The target is the ribonuclease P protein component from Deinococci.

Target sequence: MLLGSLKGDYAFRRLQKGQAGYSKYLSVRWRGDQEGRIRVGIIVTKKLGKAVKRNLVRRRLLEALRALLREVNFMQGALFKKMPSFSLLIIARPEAVQATYKELEQSLRHALIRAKLIQ

Starting antibody Fv, numbered sequentially along each chain: VH: EVQLVESGAEVVKPGASVKMSCKASGYTFTDFPMHWIKQTPGQGLEWIGAILTVSGRTSYTQKFKVKATLTSDKSSSTAYMQLSSLTSEDSAVYFCARNLNLSIIAFAYWGQGTSVTVSS VL: DIVMTQSPASLTVSLGQRATISCRASKSLLVNSFSYLHWYQQRPGQPPKLLIYLASKLHSGVPARFNGSGSGTDFTLNIHPVEEEDAATYYCQHSYENPLTFGSGTKLEIK

All structures and outcomes described here are model predictions, and none has been measured in an experiment.

The first variant changes VH Asn99 to Thr and VL Asn32 to Trp, and predicted affinity rises. In CDR-L1, Asn32 touched only the target's Met83, whereas the larger Trp also reaches target Trp30 and hydrogen bonds to the Lys81 backbone. Thr99 keeps the hydrogen bond to target Asn73, and VH His35 adds another. These gains seem to outweigh the loss of a hydrogen bond and a salt bridge to target Arg70. This becomes the working design.

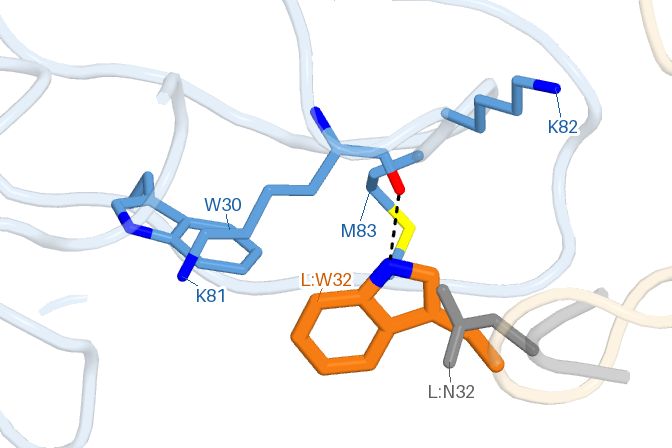
VL Asn32 to Trp beside target Trp30, Lys81 and Met83, with the old side chain gray, the new one orange and the target blue. Dashes in these pictures mark polar contacts in a single prediction; the text follows the consensus of the predictions, so the two can differ.

Changing VH Pro33 to Leu, VH Thr99 to Asn, VL Phe34 to His and VL Tyr36 to Leu weakens predicted binding. The target's Asn73 loses its contacts with VH residues 33, 35, 99 and 101, a plausible cause. Leu36 also lacks the hydroxyl to bond with the target's Lys82 backbone. The working design stays.

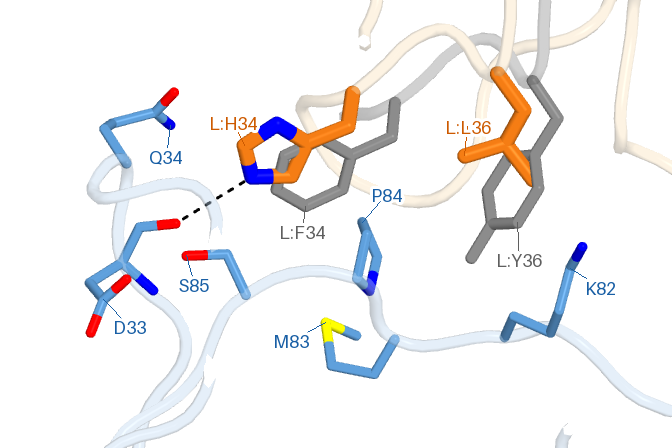
VL Phe34 to His and Tyr36 to Leu near target Gln34, Lys82 and Pro84.

With VH Asp31 to Tyr, Pro33 to Val and Arg57 to Lys, predicted affinity falls. Tyr31 adds contact with target Arg66, but the shorter Lys57 drops a salt bridge to Glu71, and VH Val33 and Thr99 no longer engage the target's Asn73. The set is discarded.

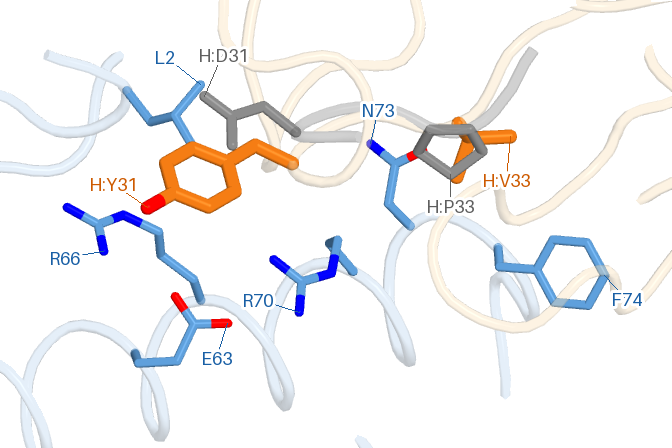
VH Asp31 to Tyr and Pro33 to Val near target Arg66, Asn73 and Phe74.

Next come VH Leu52 to Phe, VH Thr58 to Ser, VL Tyr53 to Glu and VL Asn98 to Glu. Predicted binding is much weaker, and the complex cannot be modelled reliably. Leu52 lay against target Arg70 and Phe74, where a ring may not fit, though any of the four discarded mutations could be responsible.

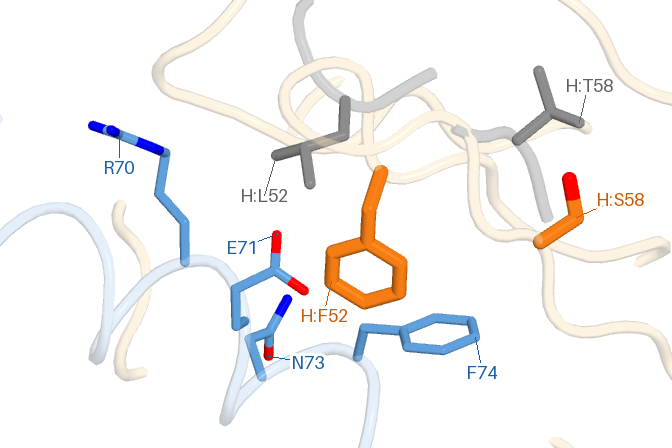
VH Leu52 to Phe and Thr58 to Ser near target Arg70 and Phe74.

Combining VH Pro33 to Gly, Asn101 to Gln and Leu102 to Val with VL Phe34 to Met is predicted to be strongly deleterious. No dependable binding geometry emerges, and none of the four is kept. All three original VH residues contacted the target's Asn73, so that site may be disturbed from several sides.

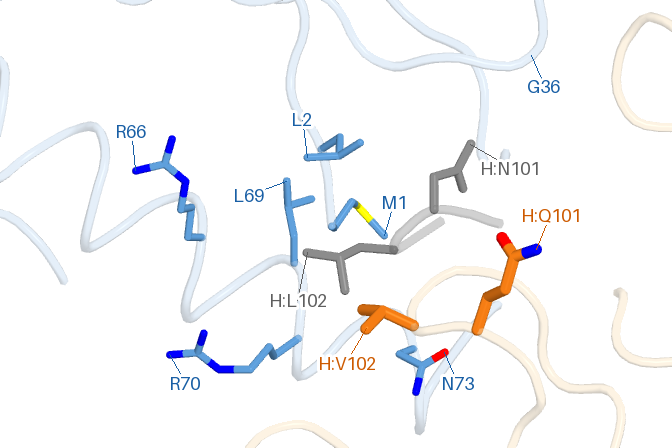
VH Leu102 to Val and Asn101 to Gln near target Leu69, Arg70 and Asn73.

VH Pro33 to Phe, VH Thr99 to Asn and VL Tyr36 to Leu make the modelled interaction far weaker. The antibody's placement is uncertain and the variant is dropped. Pro33 sat against target Asn73 and Phe74, perhaps leaving too little room for Phe.

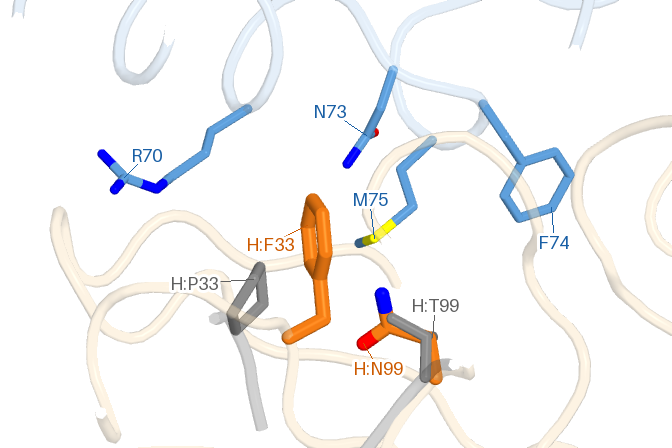
VH Pro33 to Phe and Thr99 to Asn near target Asn73 and Phe74.

Another variant takes VH Phe32 to Tyr, Pro33 to Leu and Thr58 to Leu, plus VL Phe34 to Arg. Predicted affinity falls sharply, with no trustworthy structure to explain why. Arg puts a charge where Phe34 covered the target's Met83 and Pro84, which may be costly. The working design is unchanged.

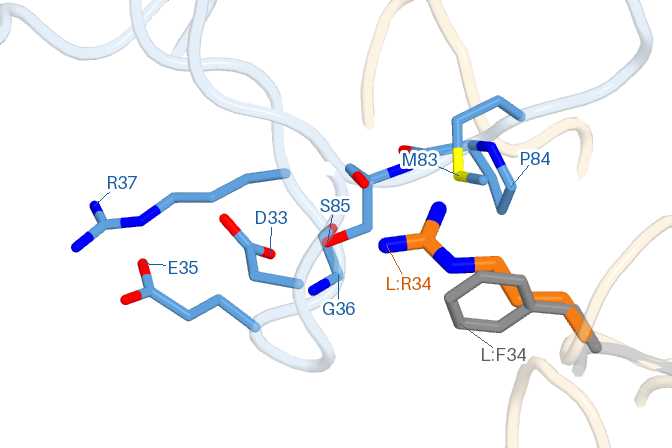
VL Phe34 to Arg, overlaid on the working design's pose, near target Arg37, Met83 and Pro84.

VH Leu102 to Pro with VL Ser33 to Gln is predicted to weaken binding greatly. Gln33 preserves the hydrogen bond to target Gln34. Pro102, however, loses Leu's contact with target Arg70 and its backbone bond to Asn73, and VH His35 and Asn101 release that residue too. The rigid ring may distort CDR-H3, and the pair is set aside.

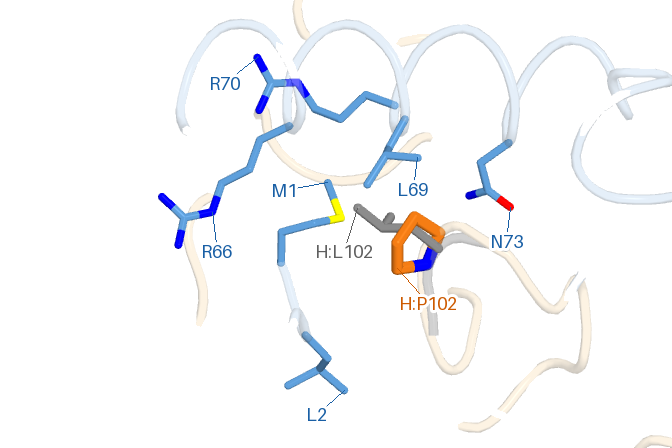
VH Leu102 to Pro near target Leu69, Arg70 and Asn73.

When VH Asp31 goes to Tyr, Leu52 to Asp and Ile105 to Val, predicted binding is stronger. Asp52 keeps Leu's contacts with target Arg70 and Phe74 and adds a salt bridge to Arg70, while VH Thr30 regains its backbone bond there. Tyr31 reaches the target's Arg66, and Val105 still touches Asn73. Charge pairing is a likely contributor, though it is not tested alone. All three enter the working design.

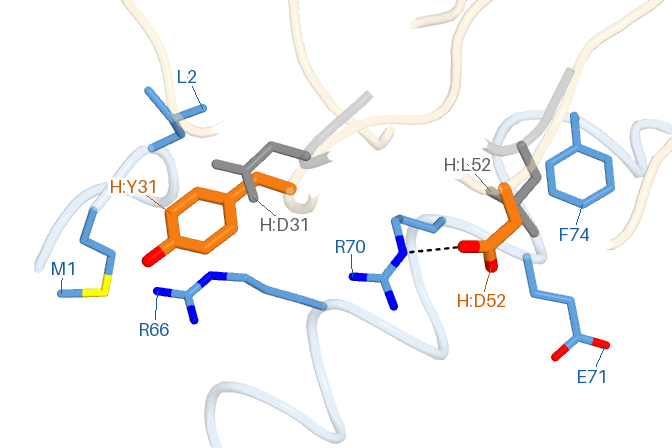
VH Leu52 to Asp and Asp31 to Tyr near target Arg66, Arg70 and Phe74.

VH Ala50 to Gly, Val54 to Ala and Leu102 to Tyr, together with VL Tyr96 to Lys, lower predicted affinity substantially. The smaller residues at 50 and 54 only graze target Phe74 and Arg70, and Lys96 gives up Tyr's hold on target Lys81. Tyr102 retains its predecessor's contacts and adds the target's Leu3, apparently too little to compensate. Nothing carries forward.

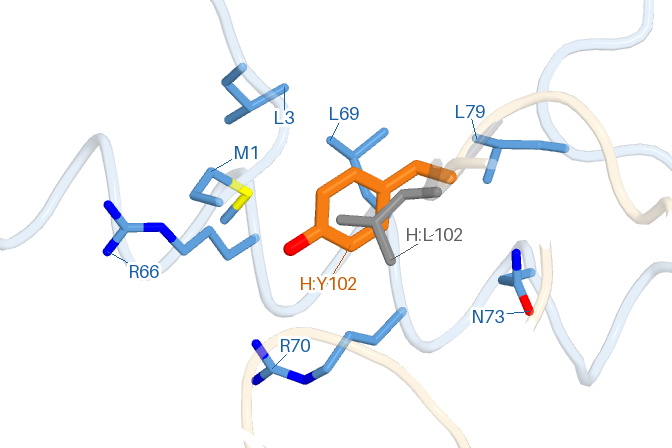
VH Leu102 to Tyr near target Leu3, Leu69 and Arg70.

With VH Thr58 to Leu, VH Thr99 to Gly, VL Lys57 to Gln and VL Asn98 to Phe, the modelled interaction gets much weaker. The complex is too uncertain to interpret, but Gly99 has no side chain to bond with target Asn73, and Phe98 replaces a polar residue beside Phe74 and Gln76. These mutations are dropped.

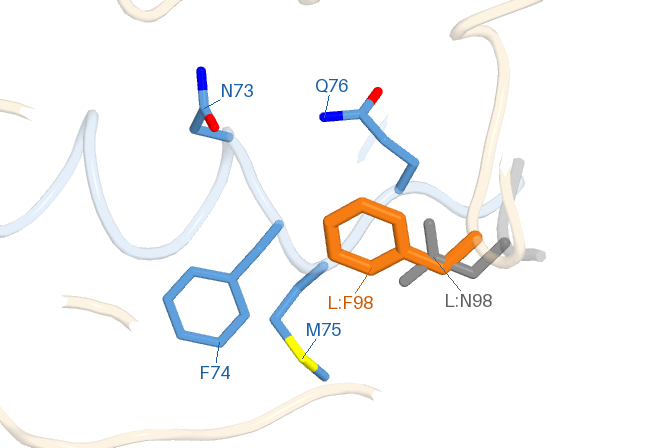
VL Asn98 to Phe, overlaid on the working design's pose, near target Phe74 and Gln76.

Mutating VH Thr30 to Lys, VH Ser103 to Asp and VL Asn98 to Val is predicted to be deleterious. Each position loses hydrogen bonding: 30 to target Arg70, 103 to the Pro84 backbone, and 98 to Phe74 and Gln76. Unlike Ser, a charged Asp cannot donate to a backbone carbonyl. The working design stands.

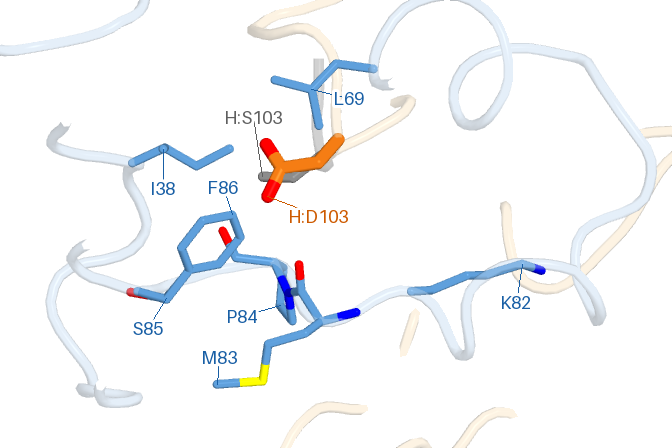
VH Ser103 to Asp near target Ile38 and Pro84.

VL Tyr96 to Glu and Glu97 to Gln are predicted to be roughly neutral. Position 96 trades its contacts with target Lys81 for a backbone bond to Lys82, while 97 stays at the fringe of the interface. This edge of CDR-L3 seems tolerant, but the pair is not adopted.

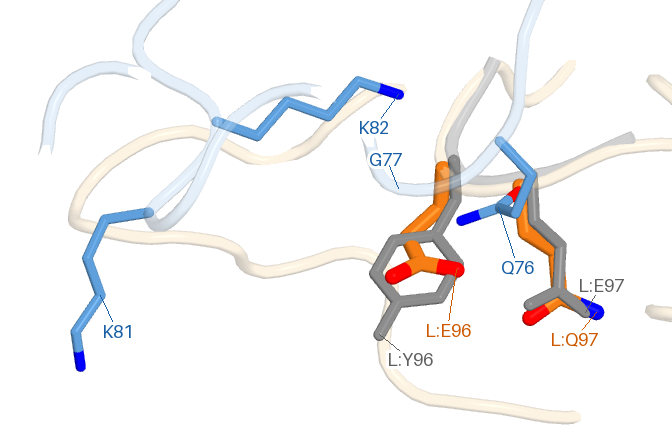
VL Tyr96 to Glu and Glu97 to Gln near target Gln76, Lys81 and Lys82.

VH Pro33 to Val, joined by VL Phe34 to His, Tyr36 to Leu and Tyr96 to Ile, is predicted to strengthen binding. The antibody shifts on the target. Val33 keeps Pro's contacts with target Arg70, Asn73 and Phe74, and VL Trp32 gains the target's Gly77 and a hydrogen bond to the Phe80 backbone. Yet all three mutated VL positions lose contacts, and VH Thr99 loses its bond to target Asn73, so the contacts only partly explain the result. Three of these mutations appeared in weaker variants, suggesting that context matters. This is the new working design.

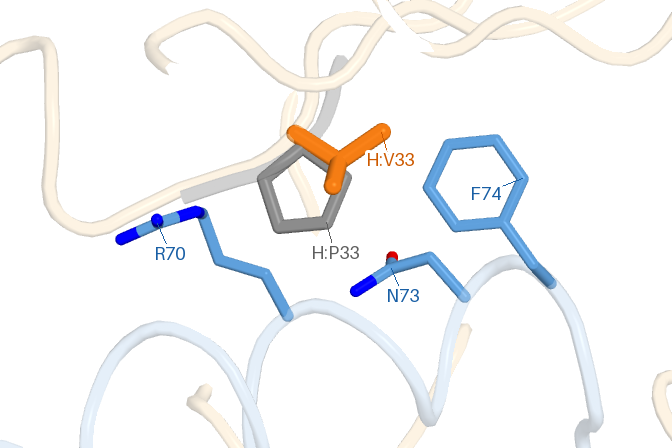
VH Pro33 to Val beside target Arg70, Asn73 and Phe74.

After VH Asp52 to Ala and VL Ile96 to Thr, predicted affinity falls steeply and no convincing complex forms. Ile96 hardly reached the target, so suspicion rests on Ala52, which cannot form the salt bridge to target Arg70. Neither is retained.

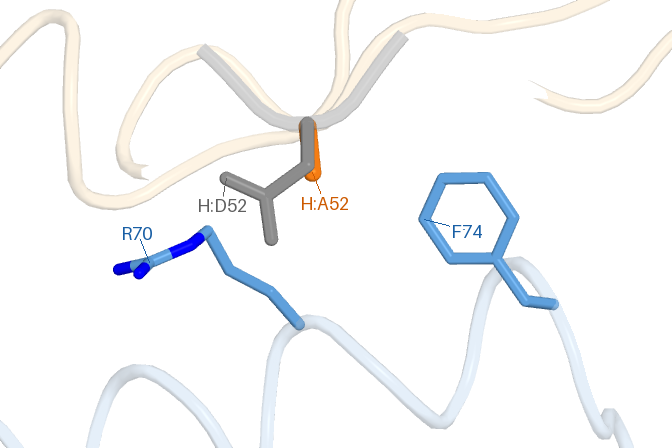
VH Asp52 to Ala, overlaid on the working design's pose, near target Arg70 and Phe74.

VH Asn101 to Asp and Leu102 to Gly give weaker predicted binding. Asp101 picks up target Met1, but Gly102 gives up Leu3, and VH Tyr31 loses its hydrogen bond to the target's Arg66. Glycine may also loosen the loop. The working design remains.

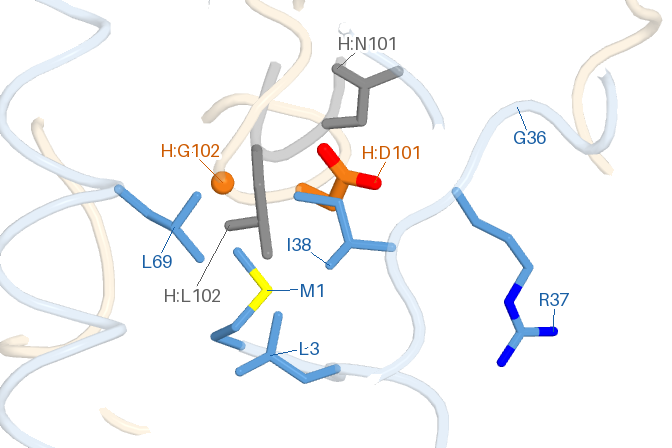
VH Leu102 to Gly and Asn101 to Asp near target Met1, Leu3 and Leu69.

That working design is the best overall, with far stronger predicted binding than the start and a confidently modelled interface. It carries VH Tyr31, Val33, Asp52, Thr99 and Val105, and VL Trp32, His34, Leu36 and Ile96.

Final design: VH: EVQLVESGAEVVKPGASVKMSCKASGYTFTYFVMHWIKQTPGQGLEWIGAIDTVSGRTSYTQKFKVKATLTSDKSSSTAYMQLSSLTSEDSAVYFCARTLNLSIVAFAYWGQGTSVTVSS VL: DIVMTQSPASLTVSLGQRATISCRASKSLLVWSHSLLHWYQQRPGQPPKLLIYLASKLHSGVPARFNGSGSGTDFTLNIHPVEEEDAATYYCQHSIENPLTFGSGTKLEIK

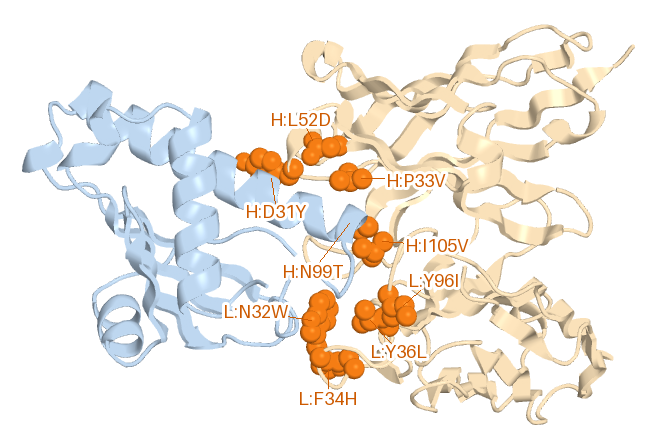
The whole final complex, with the target pale blue, the antibody pale orange and side chains that differ from the start as orange spheres.

The predictions favor a binder that surrounds the target's helical Arg66, Arg70, Asn73 and Phe74. That means Tyr at VH 31 for Arg66, an acid at VH 52 for Arg70, compact nonpolar residues at VH 33 and 54, and a hydrogen-bonding partner such as VH His35 for Asn73. Along the target's loop from Gln76 to Pro84, they favor a broad aromatic at VL 32 and neutral polar side chains at VL 98 and VH 103.

They lean against Gly, Leu or Phe at VH 33, Ala or Phe at VH 52, replacing VH Leu102, and giving up the hydrogen bonds of VH Ser103 and VL Asn98. Since every variant combines mutations, each of these preferences is an inference from the pattern.